# Nanobody replacements at an acidic site on a DUF86 protein

An isoleucine set among glutamates marked the site, a hydrophobic spot on an acidic, helical face of the DUF86 domain-containing protein from Fastidiosibacteraceae. All structures and binding effects here were computed, and none was tested by experiment.

Target sequence: MIAERLQIFAKRMDKLNKHIKALDEYKALIDQMLKRQNIYNPQIFENLAVQDKAVLDAYLKRFSSVQDFLGAKIWSMMFGFVGIPAKAMTEVLYHAVKEGILDSLENWIEIREIRNELAHDYPDELEDALRDLQFCVDRYDALKAYYDNTLAFCAKHKVLK

Starting nanobody: QVQLQESGGGLVQAGGSLRLSCAASGSIRRASITTWYRQAPGKQREWVATMTRRRNLFYASSVEGRFTLSRDNAKNTVYLQMNSLKPEDTAVYYCNLYYYNRNYWGQGTQVTVSS

In silico complex, binder last:
């Protein structure tokens, strides 16, 4: 029972690692674009090659996957192994803050709302969409920190090997 | 800048109701997130409820079904309707408004529920 749940958790962590590796690759390509030009300028953005625009879309998809997987699949189960019951998503996030994994509940919610607007609701104005894109690219470091802190928590509590 | 004022606290009998208000001065931006926290004497501050900018509502399990968030944009005010109050709801209630990495806090309003 516990051993089977730990195997499920290990598979979830492997999937998360794959999302993170893809995110890292796309972030590196975006960093290369940013060295050459300000991709958040509307005129420059409109003239980007299709391949570069595809990298931006792939980054946003992986950014969303990482954030959703952490909150919905990883932290709830992880806290269960250490006796921290959390039923609702915001309770899970609150405990993640208390354990030093997440910097703030409000920051997490803001990131999720902005990436959802960009990915699903599509701002009407290009300048607004580019500001939101920049926000999501700039929050790569935050998402990586949440992942690294999750690994540290798991190591400290012997949830993974 | 944005200043928050909580009001509506007080003394109430168990089973009673109160409505807390979080009124903001200045501009409230569409991207703001409103959260209520509470802190009972000798306890850690605890999350109570959150309204996201898209008006999705989230509640702590201890208050779900009894507390309701709402927002009046014309009055620049968020409300926490608290029904079926219990002595364990006794705390100072704090409103937080979050916008692009900035937190705005009120000074708190006392809620006391007697048995």

Numbering ran sequentially along each chain, without an antibody scheme. At the start, binder Ile33 lay against that isoleucine, target Ile109. Binder Arg53 and Arg54 paired with target Glu117 and Asp121, while binder Tyr98 and Tyr100 met target Glu110.

## N101G

N101G in CDR3 was predicted to strengthen binding and became the baseline. Binder Asn101 had only grazed target Asn107, Glu110 and Arg139, whereas glycine hydrogen-bonded to Glu110 through its backbone. Removing a poorly engaged polar side chain may have let the loop settle.

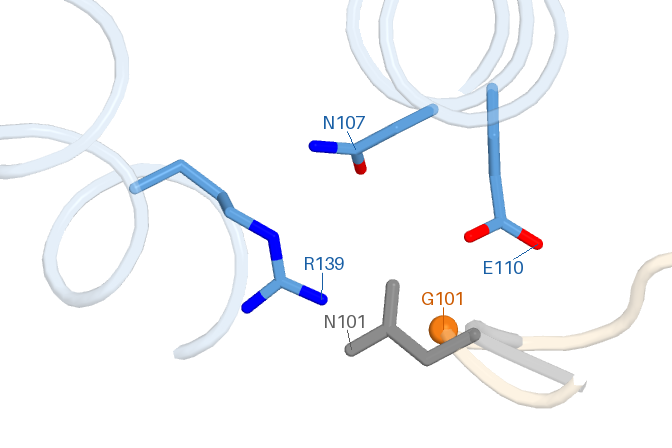
N101G, with the old side chain gray, the new residue orange and target Asn107, Glu110 and Arg139 blue. In every panel, a dashed line is a polar contact in that particular model; the text counts only contacts that most of the models share.

## I33H

With I33H in CDR1, the modelled interaction got much weaker. Isoleucine had rested against target Glu106, Ile109 and Glu110, and the mutant could not be placed reliably. A polar ring probably suited Ile109 and the glutamates' carbon stems poorly.

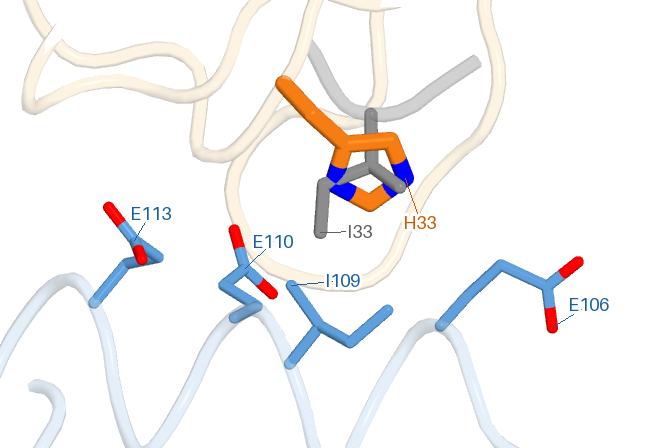
I33H beside target Glu106, Ile109 and Glu110.

## G101E

G101E was predicted to be strongly deleterious. Glycine's backbone had bonded to target Glu110, but the mutant gave no dependable pose. Repulsion between the new carboxylate and that glutamate was a plausible cause.

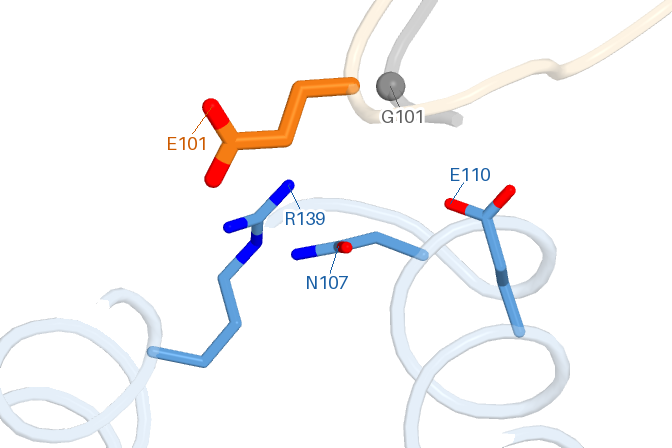
G101E near target Asn107, Glu110 and Arg139.

## I33W

I33W was predicted to be neutral and was not kept. Tryptophan still touched target Glu106 and Ile109, but left Glu110 as the pose shifted. Binder Arg29 and Arg30 gained salt bridges to target Asp128 and Glu117, perhaps offsetting lost hydrogen bonds from binder Thr35 and Tyr37 to target Glu106.

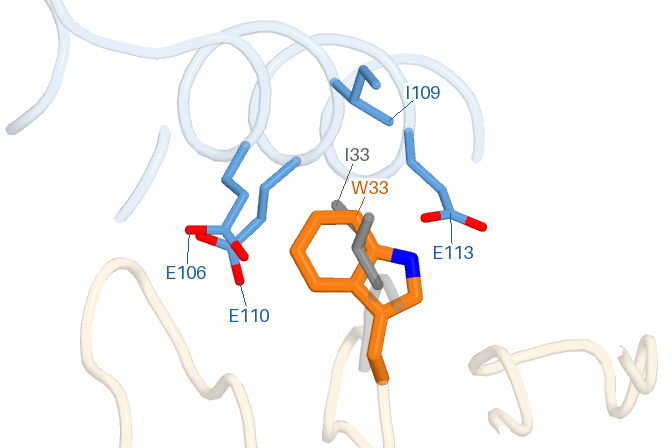
I33W with target Glu106, Ile109 and Glu110.

## R53V

R53V in CDR2 was predicted to weaken binding sharply. Arginine had formed a salt bridge with target Glu117, leaned on Ile114 and bonded to Glu113 through its backbone. The mutant had no reliable placement, probably because short, uncharged valine could not replace the ion pair.

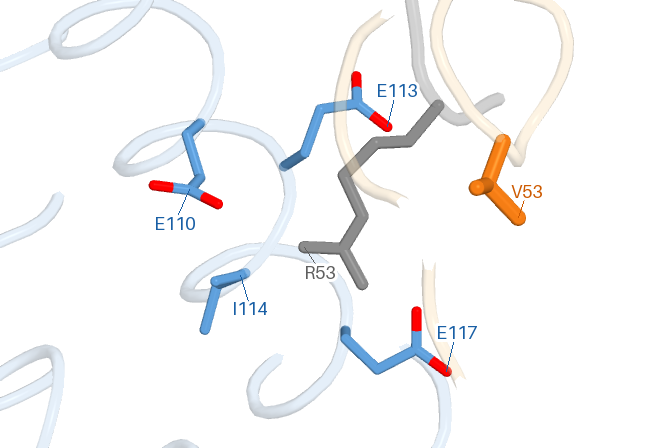
R53V near target Glu113, Ile114 and Glu117.

## Y98R

Y98R in CDR3 made the modelled interaction much stronger and joined the baseline. Like tyrosine, arginine lay against target Glu106 and Glu110 and hydrogen-bonded to Asn107, but it added a salt bridge to Glu110, the likely source of the gain. Binder Ser32 also picked up a hydrogen bond to that glutamate, although binder Ile33 lost contact with target Ile109.

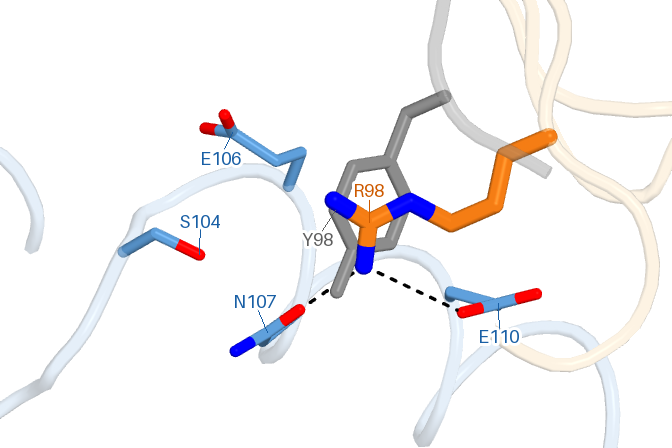
Y98R beside target Glu106, Asn107 and Glu110.

## T52K

T52K in CDR2 was predicted to be strongly deleterious. Lysine still touched target Glu113 but lacked threonine's hydrogen bond to it, and binder Ile33 came away from target Glu106. Even on this acidic face, added positive charge apparently could not substitute for a short, well-placed hydroxyl.

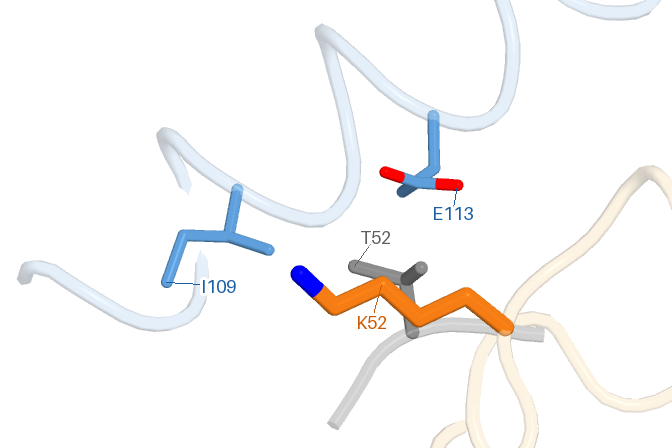
T52K with target Ile109 and Glu113.

## I33N+R98D

The modelled interaction got far weaker with I33N+R98D. No trustworthy pose remained once isoleucine's packing against target Glu106 and Glu110 and arginine's salt bridge to Glu110 were removed. Aspartate may have been repelled and asparagine too polar, but their effects could not be separated.

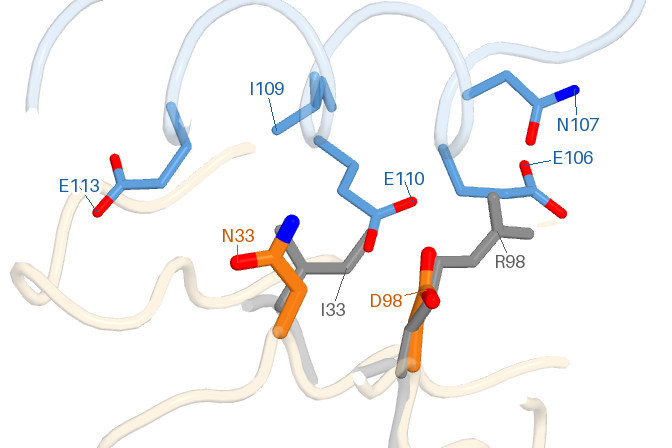
I33N+R98D laid onto the earlier design's pose, near target Glu106, Asn107, Ile109 and Glu110.

## R54K

R54K in CDR2 left predicted binding about the same, so arginine stayed. Lysine rested against target Glu117, giving up arginine's contacts with Glu113 and its salt bridge to Asp121. That particular bridge therefore seemed dispensable, at least with the positive charge retained.

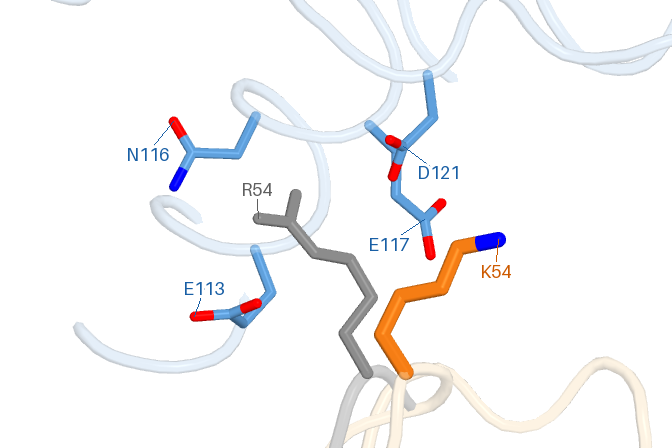
R54K near target Glu113, Glu117 and Asp121.

## F58I+Y100V

F58I+Y100V was predicted to weaken binding greatly. In CDR2, isoleucine kept phenylalanine's contact with target Ile109 but lost Thr90. In CDR3, valine still met target Arg131 and Phe135, but lacked tyrosine's contact with Ile114 and its hydrogen bonds to Glu110 and Asp132. Both smaller side chains covered less of the target, and either could have caused the loss.

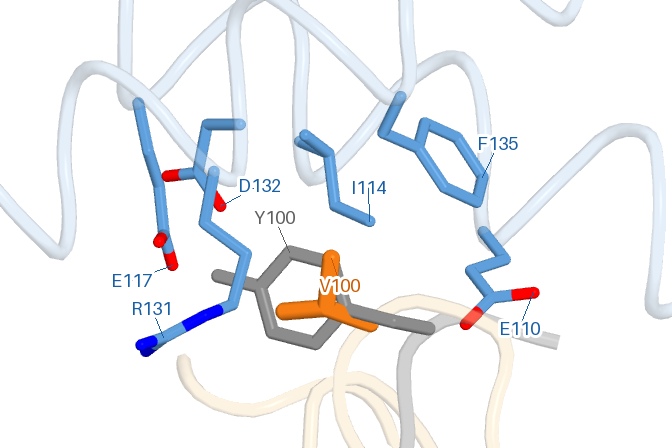
Y100V among target Ile114, Arg131, Asp132 and Phe135.

## I33L+N56E

I33L+N56E was predicted to be beneficial, and both replacements entered the baseline. Leucine regained contact with target Ile109 while keeping Glu106 and Glu110. In CDR2, binder Asn56 had only brushed target Glu113; glutamate formed a salt bridge with target Arg112, despite sitting near the like charge of Glu113. Neither replacement was tried alone.

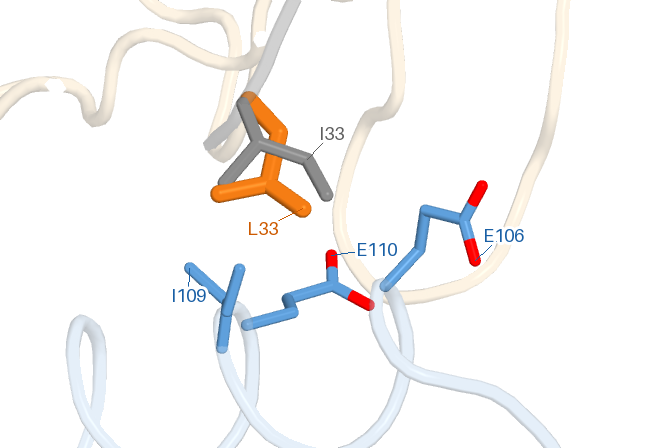
I33L beside target Glu106, Ile109 and Glu110.

## L33Q

L33Q weakened the modelled interaction. Glutamine hydrogen-bonded to the target backbone at Glu106 and Glu110 but lost leucine's contact with Ile109. The polar bonds apparently did not repay the loss of hydrophobic packing.

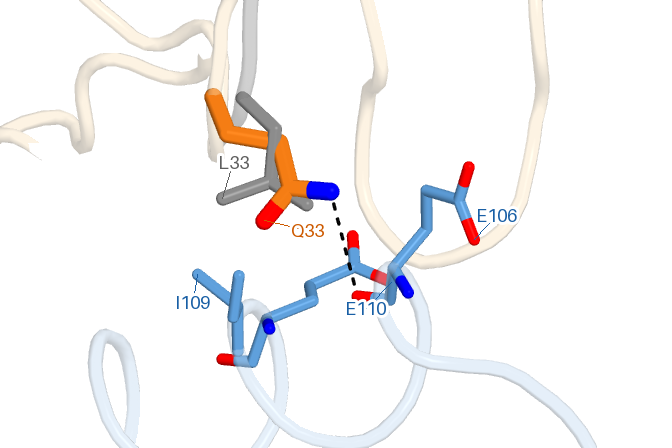
L33Q with target Glu106, Ile109 and Glu110.

## L33Y

A large drop in predicted binding followed L33Y. Tyrosine kept leucine's contacts with target Ile109 and Glu110 and bonded to the Glu106 backbone. However, binder framework residues lost packing, Tyr37 against target Glu106 and Trp47 against Thr90 and Leu105. Accommodating the phenol may have disturbed the neighbouring interface.

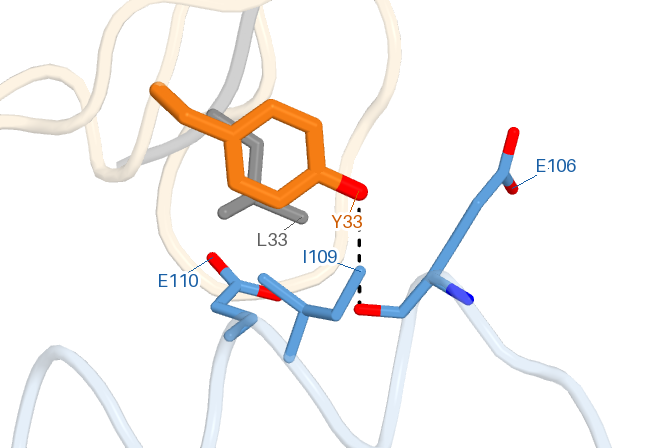
L33Y near target Glu106, Ile109 and Glu110.

## G101L

G101L was predicted to be neutral, and glycine stayed. Leucine preserved the backbone hydrogen bond to target Glu110 and added packing against Phe135 and Arg139. The position evidently had room for a nonpolar side chain, but the shared backbone bond seemed to matter more.

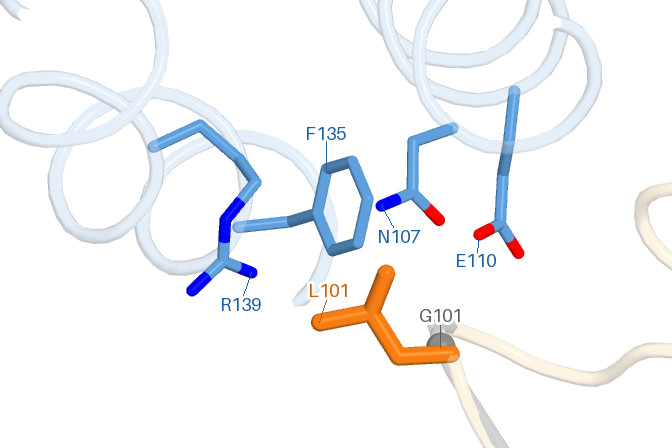
G101L beside target Glu110, Phe135 and Arg139.

## S32Q+Y100E

S32Q+Y100E made the modelled interaction much weaker. In CDR1, glutamine traded serine's hydrogen bond to target Glu110 for contact with Ile114. Binder Glu100 paired with target Arg131 but sat near negatively charged Asp132, and it lacked tyrosine's hydrogen bonds and packing against Ile114 and Phe135. Both positions let go of target Glu110, so neither could be singled out.

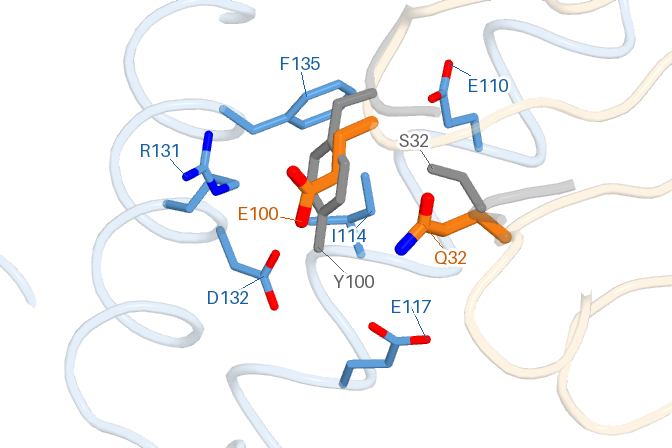
S32Q+Y100E with target Glu110, Ile114, Arg131 and Asp132.

## R54Y+Y99N

R54Y+Y99N was predicted to be deleterious. Binder Tyr54 lay against target Glu117 instead of Glu113 and Asp121, while CDR3 position 99 only skimmed target Glu110 before and after. Lysine at 54 had made a similar exchange without penalty, which pointed to the lost charge, though Y99N could have contributed.

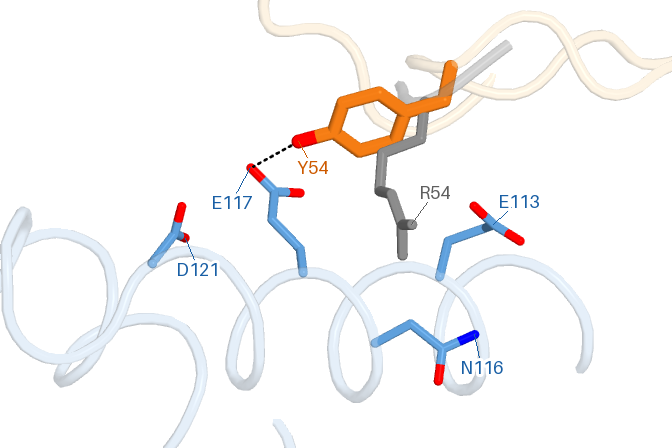
R54Y near target Glu113, Glu117 and Asp121.

## T52Y+Y59H

The CDR2 pair T52Y+Y59H was predicted to weaken binding. Binder Tyr52 spread across target Glu113, Ile114 and Glu117, hydrogen-bonding to Glu117 instead of Glu113, and position 59 lost a faint contact with target Thr90. Binder Tyr37 and Trp47 also lost packing, which may have outweighed the new contacts. The share of each replacement remained unresolved.

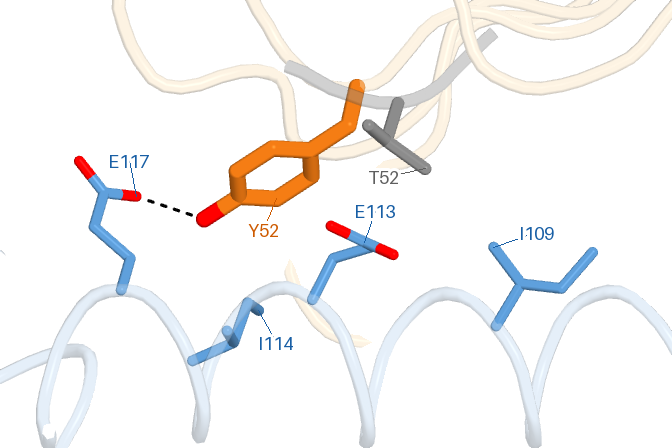
T52Y beside target Glu113, Ile114 and Glu117.

## L33H+F58W

L33H+F58W was predicted to be strongly deleterious. Histidine touched the same target residues as leucine, and tryptophan added target Thr90 and Leu93 to phenylalanine's Met89 and Ile109. Binder Ser32 lost its hydrogen bond to target Glu110, but the contacts hardly explained so large a drop. The earlier I33H result cast suspicion on histidine without clearing tryptophan.

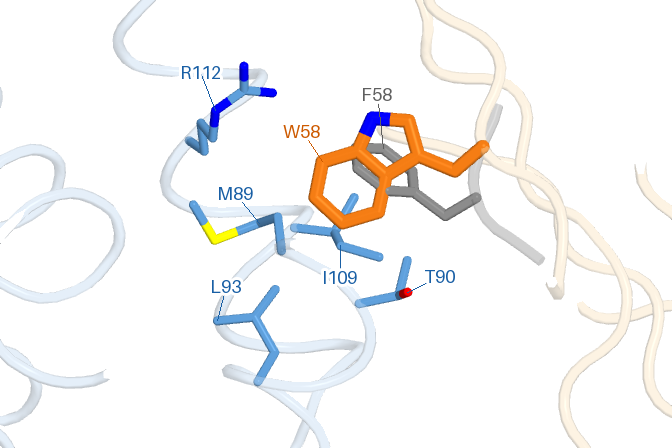
F58W among target Met89, Thr90, Leu93 and Ile109.

## I33L+N56E+Y98R+N101G

The best design overall carried I33L+N56E+Y98R+N101G. It had a confidently modelled interface and was predicted to bind much more strongly than the starting nanobody.

Final nanobody: QVQLQESGGGLVQAGGSLRLSCAASGSIRRASLTTWYRQAPGKQREWVATMTRRRELFYASSVEGRFTLSRDNAKNTVYLQMNSLKPEDTAVYYCNLRYYGRNYWGQGTQVTVSS

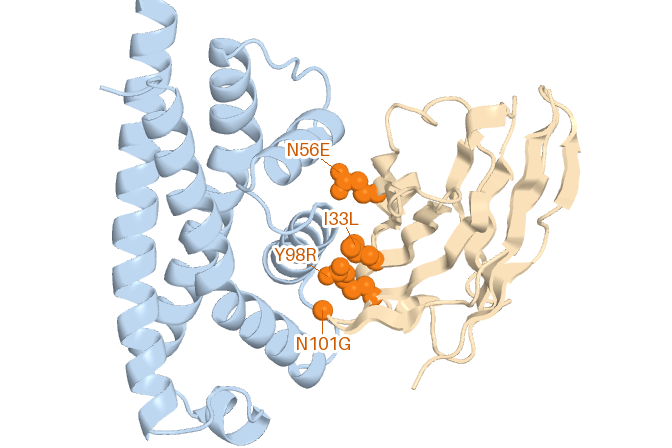
The whole final complex, with the target pale blue, the binder pale orange and side chains that differ from the start as orange spheres.

The predictions favored a binder that surrounded target Glu110, with a salt bridge from Arg98, a hydrogen bond from Ser32 and backbone bonds from positions 100 and 101. Along the same helix, they favored binder Thr52 against target Glu113, binder Arg53 against target Glu117, and arginine or lysine at binder position 54.

For packing, they favored aliphatic leucine or isoleucine at binder position 33 near target Ile109, with tryptophan merely tolerated. The best design also kept aromatic Phe58 and Tyr100 and the framework contacts of Tyr37 and Trp47. Glycine or leucine suited position 101.

The predictions argued against histidine, glutamine or tyrosine at binder position 33, long side chains at 52, valine at 53, and acidic CDR3 residues near target Glu110, although some of that evidence came from paired replacements. Charge appeared useful only where it met a partner: the one acidic replacement retained, binder Glu56, reached target Arg112.